The target is a dTTP/UTP pyrophosphatase from unclassified candidate division Zixibacteria.

Target sequence: MRLLTEEKYALIGREIKTLLGNRRLILASDSPRRRQILSEIGLTFQVISPNIEEHLNSTPPAQHVVRYSLEKVKAASQKVSRGMILGADTIVVLESEILGKPKSQKEAFQMLSKLSGQTHTVYSGVAILEVEKNISLTGYQTTEVVFNRLDNAEIERYLSTGEYVDKAGAYGIQGMGSLLVKEIKGDLDNVIGLPLATVRKLLAEVV

Starting minibinder: KSSTEIQVMEDGYNIAFFDADGNETFEIYLEIDEDGKATEISQSGIPSKDAVEFIREFLDARGIKYDEELFKKLYELAKKN

Modelled complex:
Amino acid sequence: MRLLTEEKYALIGREIKTLLGNRRLILASDSPRRRQILSEIGLTFQVISPNIEEHLNSTPPAQHVVRYSLEKVKAASQKVSRGMILGADTIVVLESEILGKPKSQKEAFQMLSKLSGQTHTVYSGVAILEVEKNISLTGYQTTEVVFNRLDNAEIERYLSTGEYVDKAGAYGIQGMGSLLVKEIKGDLDNVIGLPLATVRKLLAEVV
Amino acid sequence: KSSTEIQVMEDGYNIAFFDADGNETFEIYLEIDEDGKATEISQSGIPSKDAVEFIREFLDARGIKYDEELFKKLYELAKKN
Repeated sequence: MRLLTEEKYALIGREIKTLLGNRRLILASDSPRRRQILSEIGLTFQVISPNIEEHLNSTPPAQHVVRYSLEKVKAASQKVSRGMILGADTIVVLESEILGKPKSQKEAFQMLSKLSGQTHTVYSGVAILEVEKNISLTGYQTTEVVFNRLDNAEIERYLSTGEYVDKAGAYGIQGMGSLLVKEIKGDLDNVIGLPLATVRKLLAEVV
Repeated sequence: KSSTEIQVMEDGYNIAFFDADGNETFEIYLEIDEDGKATEISQSGIPSKDAVEFIREFLDARGIKYDEELFKKLYELAKKN
């Protein structure tokens, strides 16, 4: 099923394709959702797993997602001699706390309980690296997400879908996770994990 | 091989330069005002001549204005080392 249905994404996709020109695009990500976004906007690309460890710490959220996006493209650059490498990193932030990927269903329940009835911010960092010049550009984007107030039964029902696995904040906004969300303020693709406006902005800055 | 890292921000750029061993040699944060003029907010390290030229060419390519005093100071720093 399509992740991005708004017509603005078709326009952004054409702009990104034009800015890339003849460059080979490489996605440094294991995320199926990031692959799907790029495919949906009509891009052709190679996938390389960055195979890096991500650690949560007290780093400011913007700095965190920029750093890990950059580490992913750097790791992938060791495997190719040319091309444009794209990397991204996404975190969920509630009142200064970074909510990572849950390690168990119990932890996922605790995360969703914290998010219930609250507004949190999704940060996505983006890095591009032009391998031959060894020049990277980075940026980040935020979207505010307002959760419905959820009772325990609603949380347990969502967790039973298994959609929480490997997702920051224990949820994905597509699928059944859309029922958790009351409203977003900002771009949906940023919440999914690949903010195309930021990708376009960085590509426009390539020298 | 050396590298250059550019963080593109809403109000400017942070540009960092690294030597072939991966050590940061120079970093500068430039804020771009509403009139498209760059001012230096902070810097650390000692730029090479090539780093100063990169920054100037980067700004020129984007039509970003700046006081020549900014580059006079950067070139003087680069000359000392």

All structures and binding outcomes here were computed, and none was measured.

## Round 1

Q7Y, V8L and F58M were predicted to reduce binding relative to the baseline, the best design so far. On the binder's first strand, Y7 gained contact with target V66 and L70, while L8 kept valine's contacts. In its first helix, M58 lost phenylalanine's hold on target V207, which may have outweighed that gain.

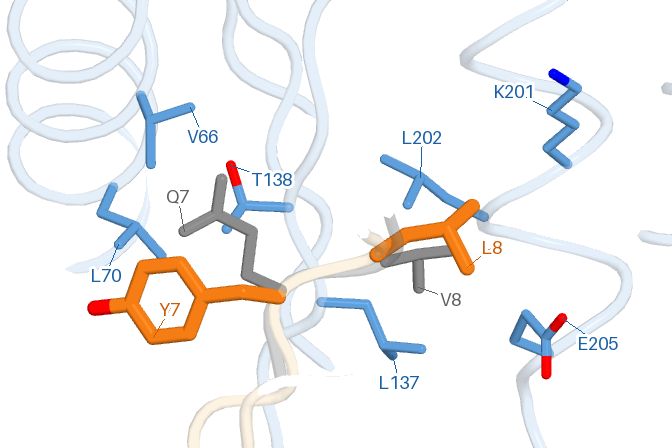
V8L and Q7Y near target V66, L70, T138 and L202, with old side chains gray, new ones orange and target residues blue. Dashes in these pictures mark polar contacts in a single prediction; the discussion ignores those that don't recur across predictions.

## Round 2

Think of E5Q, I6K and R62K as a large predicted downgrade. No reliable pose emerged. Binder E5 had formed a salt bridge with target K74, I6 had rested against target L137, and R62 had bridged to target E205. Removing the first charge and putting another beside a leucine were both plausible costs.

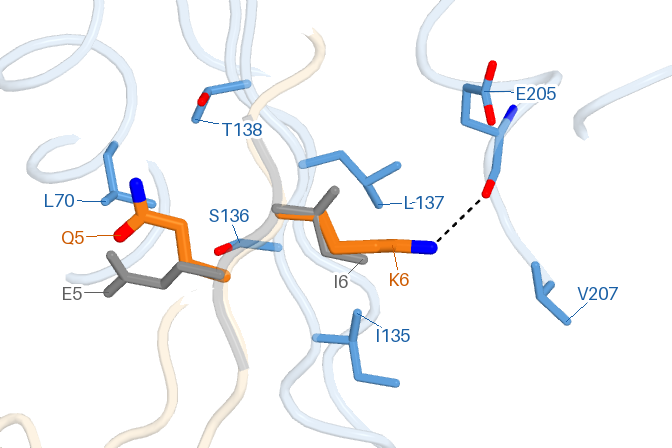
I6K and E5Q with target L70, S136, L137 and T138.

## Round 3

T4S with F58V greatly weakened predicted affinity. Binder S4 retained the backbone hydrogen bonds to target N134 and S136, but V58 only grazed target V207. As in round 1, replacing the phenylalanine cost contact, suggesting that its large ring was needed to span the gap.

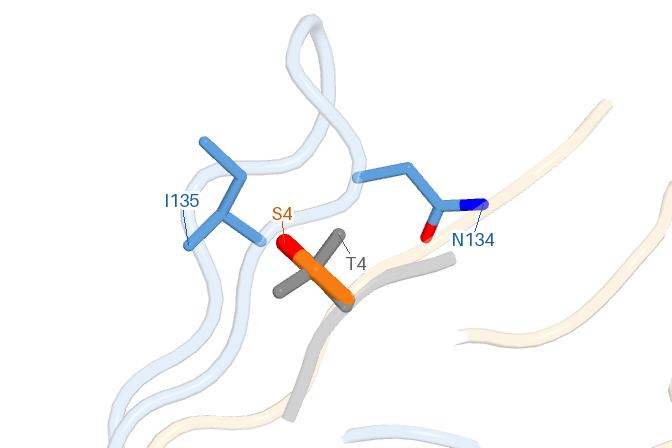
T4S beside target N134 and I135.

## Round 4

The set S3D, Q7H and R62G fell far short of the baseline in predicted binding. The complex could not be modelled with confidence. Binder S3 had touched target N134, and Q7 had contributed little contact. Glycine removed the side chain that bridged to target E205 and may also have destabilized the binder's helix.

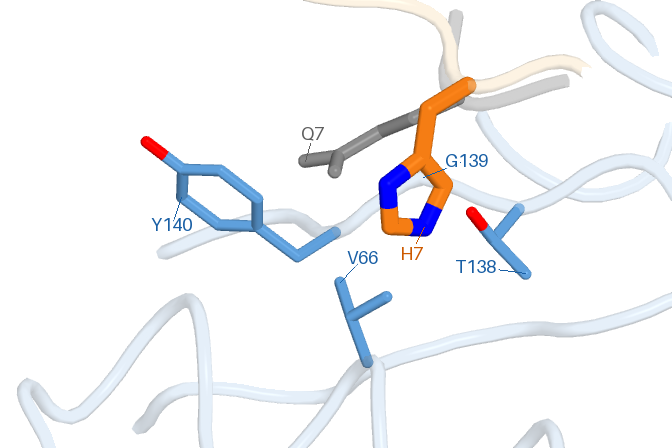
Q7H, laid onto the earlier design's pose, near target V66, T138 and Y140.

## Round 5

Applied to this binder, Q7I and I46V were predicted to be detrimental. Binder Q7 had brushed target V66 and T138, whereas I7 brushed only T138. Loop position 46 had no stable target contact with either side chain. These small differences did not explain the decline.

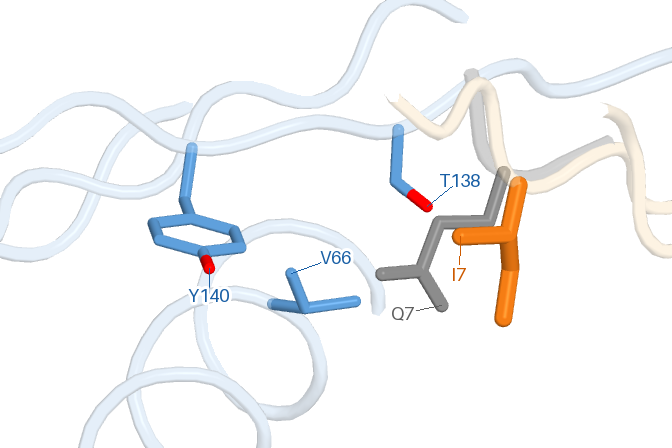
Q7I with target V66, T138 and Y140.

## Round 6

With K1R and T4I in place, predicted binding rose, and both were carried into the new baseline. At the binder's N-terminus, R1 kept lysine's contact with target N134 and added hydrogen bonds to the backbone of target V131 and E132, a good use of arginine's multiple donors. Binder I4 preserved the strand pairing and added hydrophobic contact with target I135. Either change, or both, could have supplied the gain.

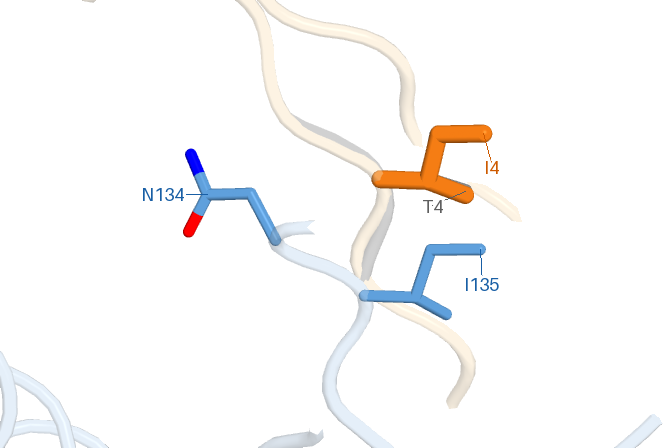
T4I next to target N134 and I135.

## Round 7

What I4L, Q7L and E10P did to predicted binding was reduce it. Binder L4 kept isoleucine's contacts, and L7 settled against target V66 and T138. However, loop residue P10 gave up glutamate's salt bridge to target K201, and binder F54 lost touch with target I135. Those losses may have outweighed the extra packing.

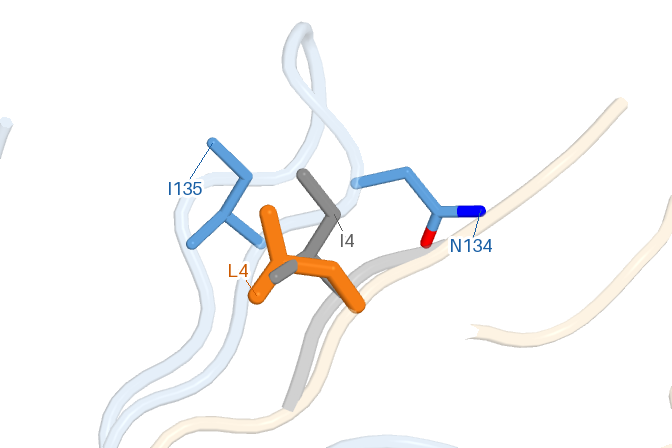
I4L alongside target N134 and I135.

## Round 8

E5F with Y13H amounted to a major downgrade in the model, which found no dependable pose. Binder E5 had touched target L70 while pairing with K74, and Y13, on the binder's second strand, had hydrogen-bonded to target E205. Phenylalanine could not replace the salt bridge, and the shorter histidine may not have reached E205.

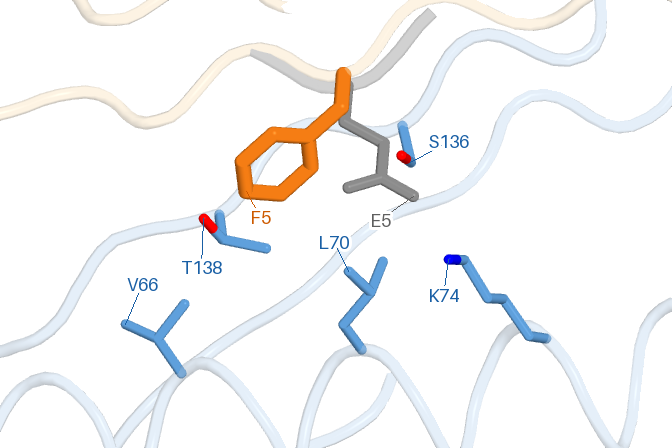
E5F among target V66, L70, K74 and S136.

## Round 9

R1S, Y13M and R62K sharply weakened computed affinity. Binder S1 lost the hydrogen bonds to target V131 and E132, and M13 no longer engaged target E205. Binder K62 still bonded to the backbone of E205 but lacked arginine's salt bridge. Polar contacts thus thinned at both ends of the interface, a likely reason for the drop.

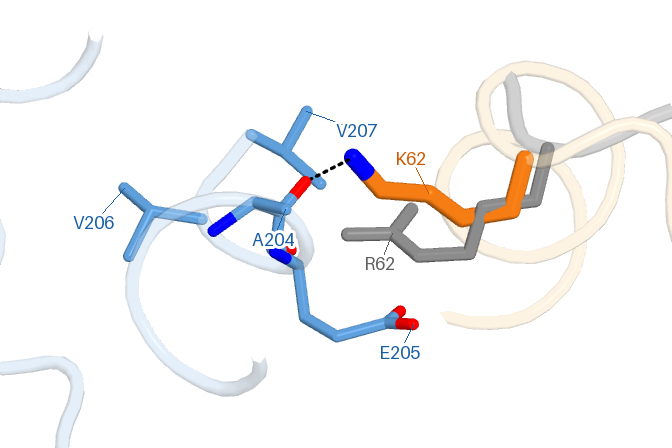
R62K near target A204, E205, V206 and V207.

## Round 10

Q7K, Y13R and F54L together underperformed the baseline by a wide predicted margin. Binder K7 remained peripheral. Binder R13 exchanged tyrosine's hydrogen bond for a salt bridge with target E205, but sat close to the like charge of target K201. Binder L54 lost contact with target I135, as did E5 with target L70. Repulsion and poorer packing could both have mattered.

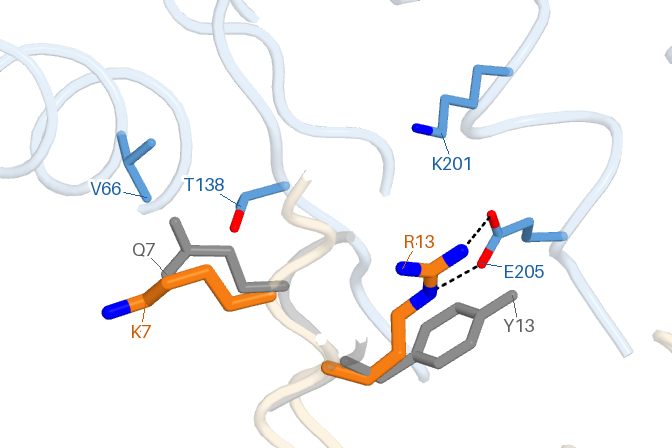
Y13R and Q7K with target V66, T138, K201 and E205.

## Round 11

S2P, Y13K and R62N were predicted to be beneficial, and all three joined the baseline. Binder P2 kept the backbone hydrogen bond to target N134. Binder K13 formed a salt bridge with target E205, without the close approach to K201 seen for arginine.

In the binder's helix, N62 gave up arginine's interactions with E205 and instead lay against target V206, hydrogen-bonding to its backbone. Neighboring A61 gained contact with V206 too. One reading is that lysine took over the charge pairing while the shorter asparagine let the helix meet the target's tail, though no change was isolated.

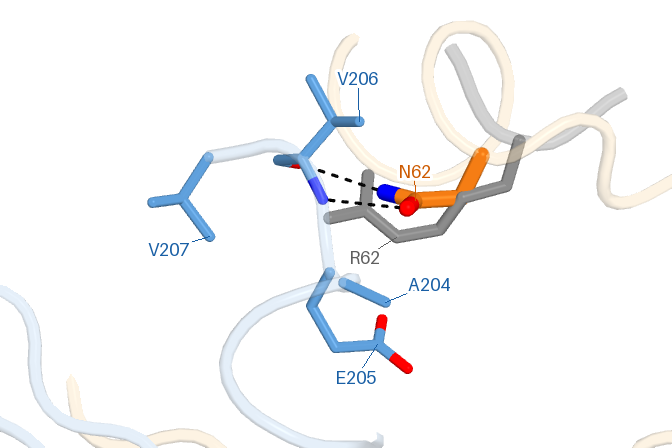
R62N beside target E205, V206 and V207.

## Round 12

With S3H, E10A and N62P, predicted binding fell steeply. Binder H3 still touched target N134, and A10 gave up only a faint contact with target K201. Binder P62 lost target V206 altogether, and although K13 gained packing against target E205, binder V8, F58 and A61 lost contacts with target E205, V207 and V206, respectively. Proline, lacking a backbone NH, probably disturbed the helix.

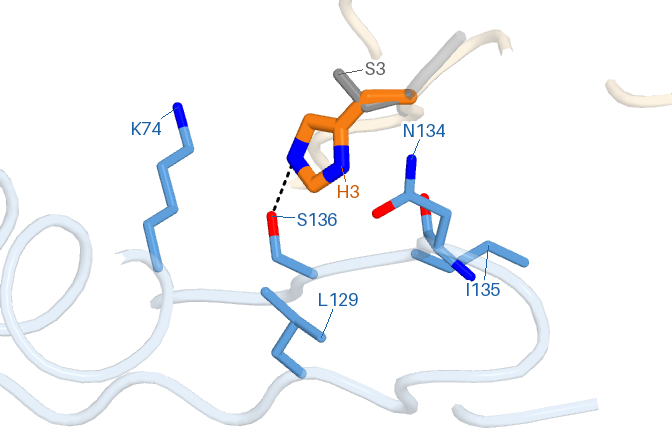
S3H near target K74, L129, N134 and S136.

## Round 13

The predicted effect of P2L, I6W and V8L was a large reduction in binding, with no trustworthy pose. Binder I6 and V8 had paired with the target's strand while nestling against its L137 and L202. Leucine at position 8 had preserved those contacts in round 1, making the bulky tryptophan a stronger suspect, though losing the loop proline may also have counted.

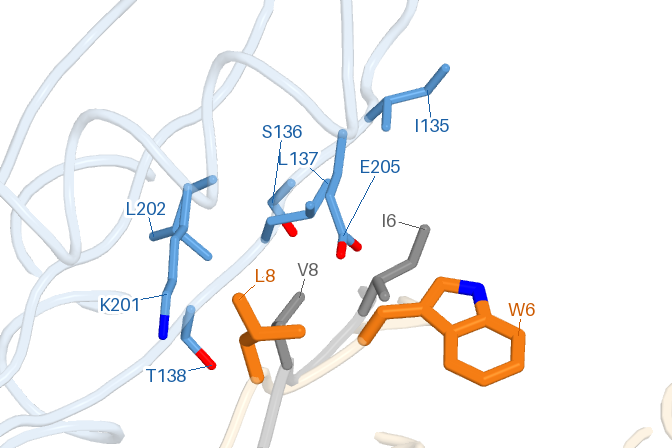
V8L and I6W with target L137, T138, K201, L202 and E205.

## Round 14

Think of E5Y, E10G and F54M as another severe downgrade in predicted binding. The binder could not be placed reliably. Binder E10 had only skimmed target K201, but the other changes removed the acid facing target K74 and the ring against target I135, both plausible anchors.

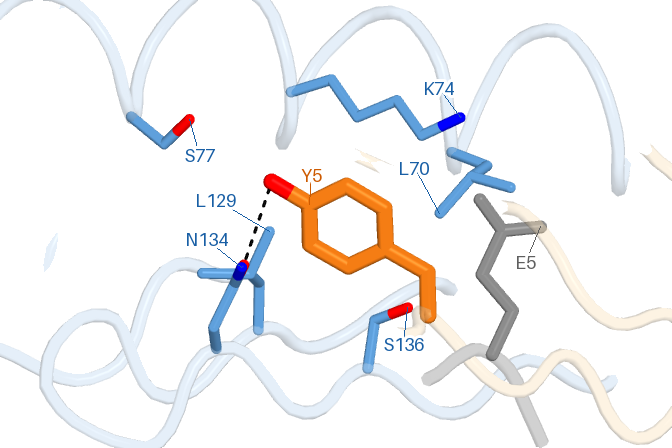
E5Y near target L70, K74, S77 and S136.

## Round 15

I4G and M9Y weakened expected affinity drastically and left the pose uncertain. Binder M9 had made little contact with target K201, whereas I4 had paired with the target's strand and covered I135. Glycine offers no side chain for packing and favors strands poorly, so it may have loosened that pairing.

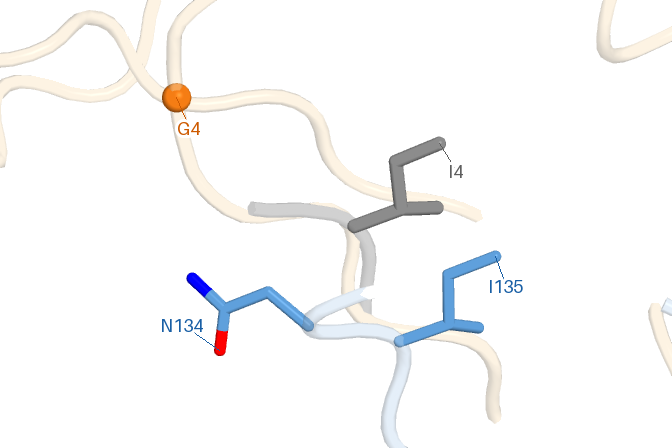
I4G, laid onto the earlier design's pose, beside target N134 and I135.

## Round 16

The set P2K, S3T and E10Q trailed the baseline badly in the predictions. Binder K2 and T3 kept their contacts with target N134, and Q10 lost a marginal one with target K201. Elsewhere, binder E5 left target L70, A61 left target V206, and N62 moved its hydrogen bond from V206 to E205. This suggested a shifted pose, although the local contacts did not reveal why.

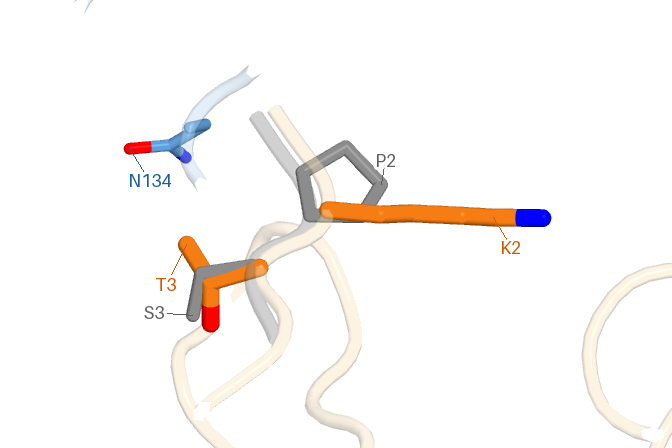
P2K and S3T with target N134.

## What the predictions favor

The best design came from round 11. It carried K1R, S2P, T4I, Y13K and R62N, had a confidently modelled interface, and was predicted to bind far better than the start.

Final sequence: RPSIEIQVMEDGKNIAFFDADGNETFEIYLEIDEDGKATEISQSGIPSKDAVEFIREFLDANGIKYDEELFKKLYELAKKN

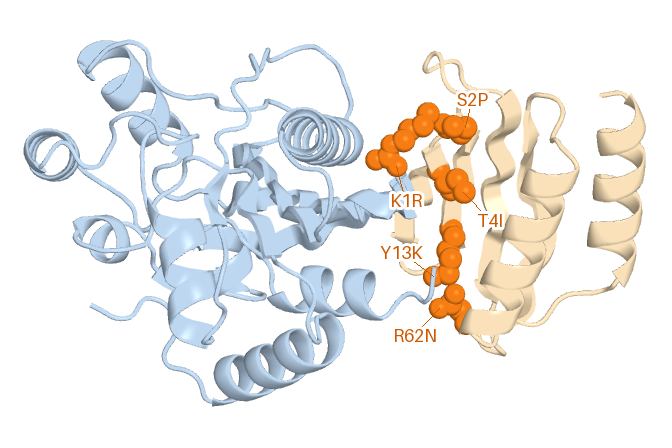
The whole final complex, with the target pale blue, the binder pale orange and side chains that differ from the start as orange spheres.

The predictions favored a binder strand pairing through positions 4, 6 and 8 with target N134, S136 and T138. Branched hydrophobic side chains suited it, with I4 against target I135, I6 against L137 and V8 against L202. Binder F54 and F58 added aromatic packing on target I135 and the tail around V207.

The favored polar partners were binder R1 for the backbone of target V131 and E132, E5 for target K74, K13 for target E205, and N62 for the backbone of target V206.

Since changes always came in groups, the warnings are inferences. The models argued against removing the acid at binder position 5, replacing either phenylalanine, putting charge or great bulk at 6, and introducing glycine or proline at the strand and helix contacts. Extra packing at position 7 never came with a predicted gain.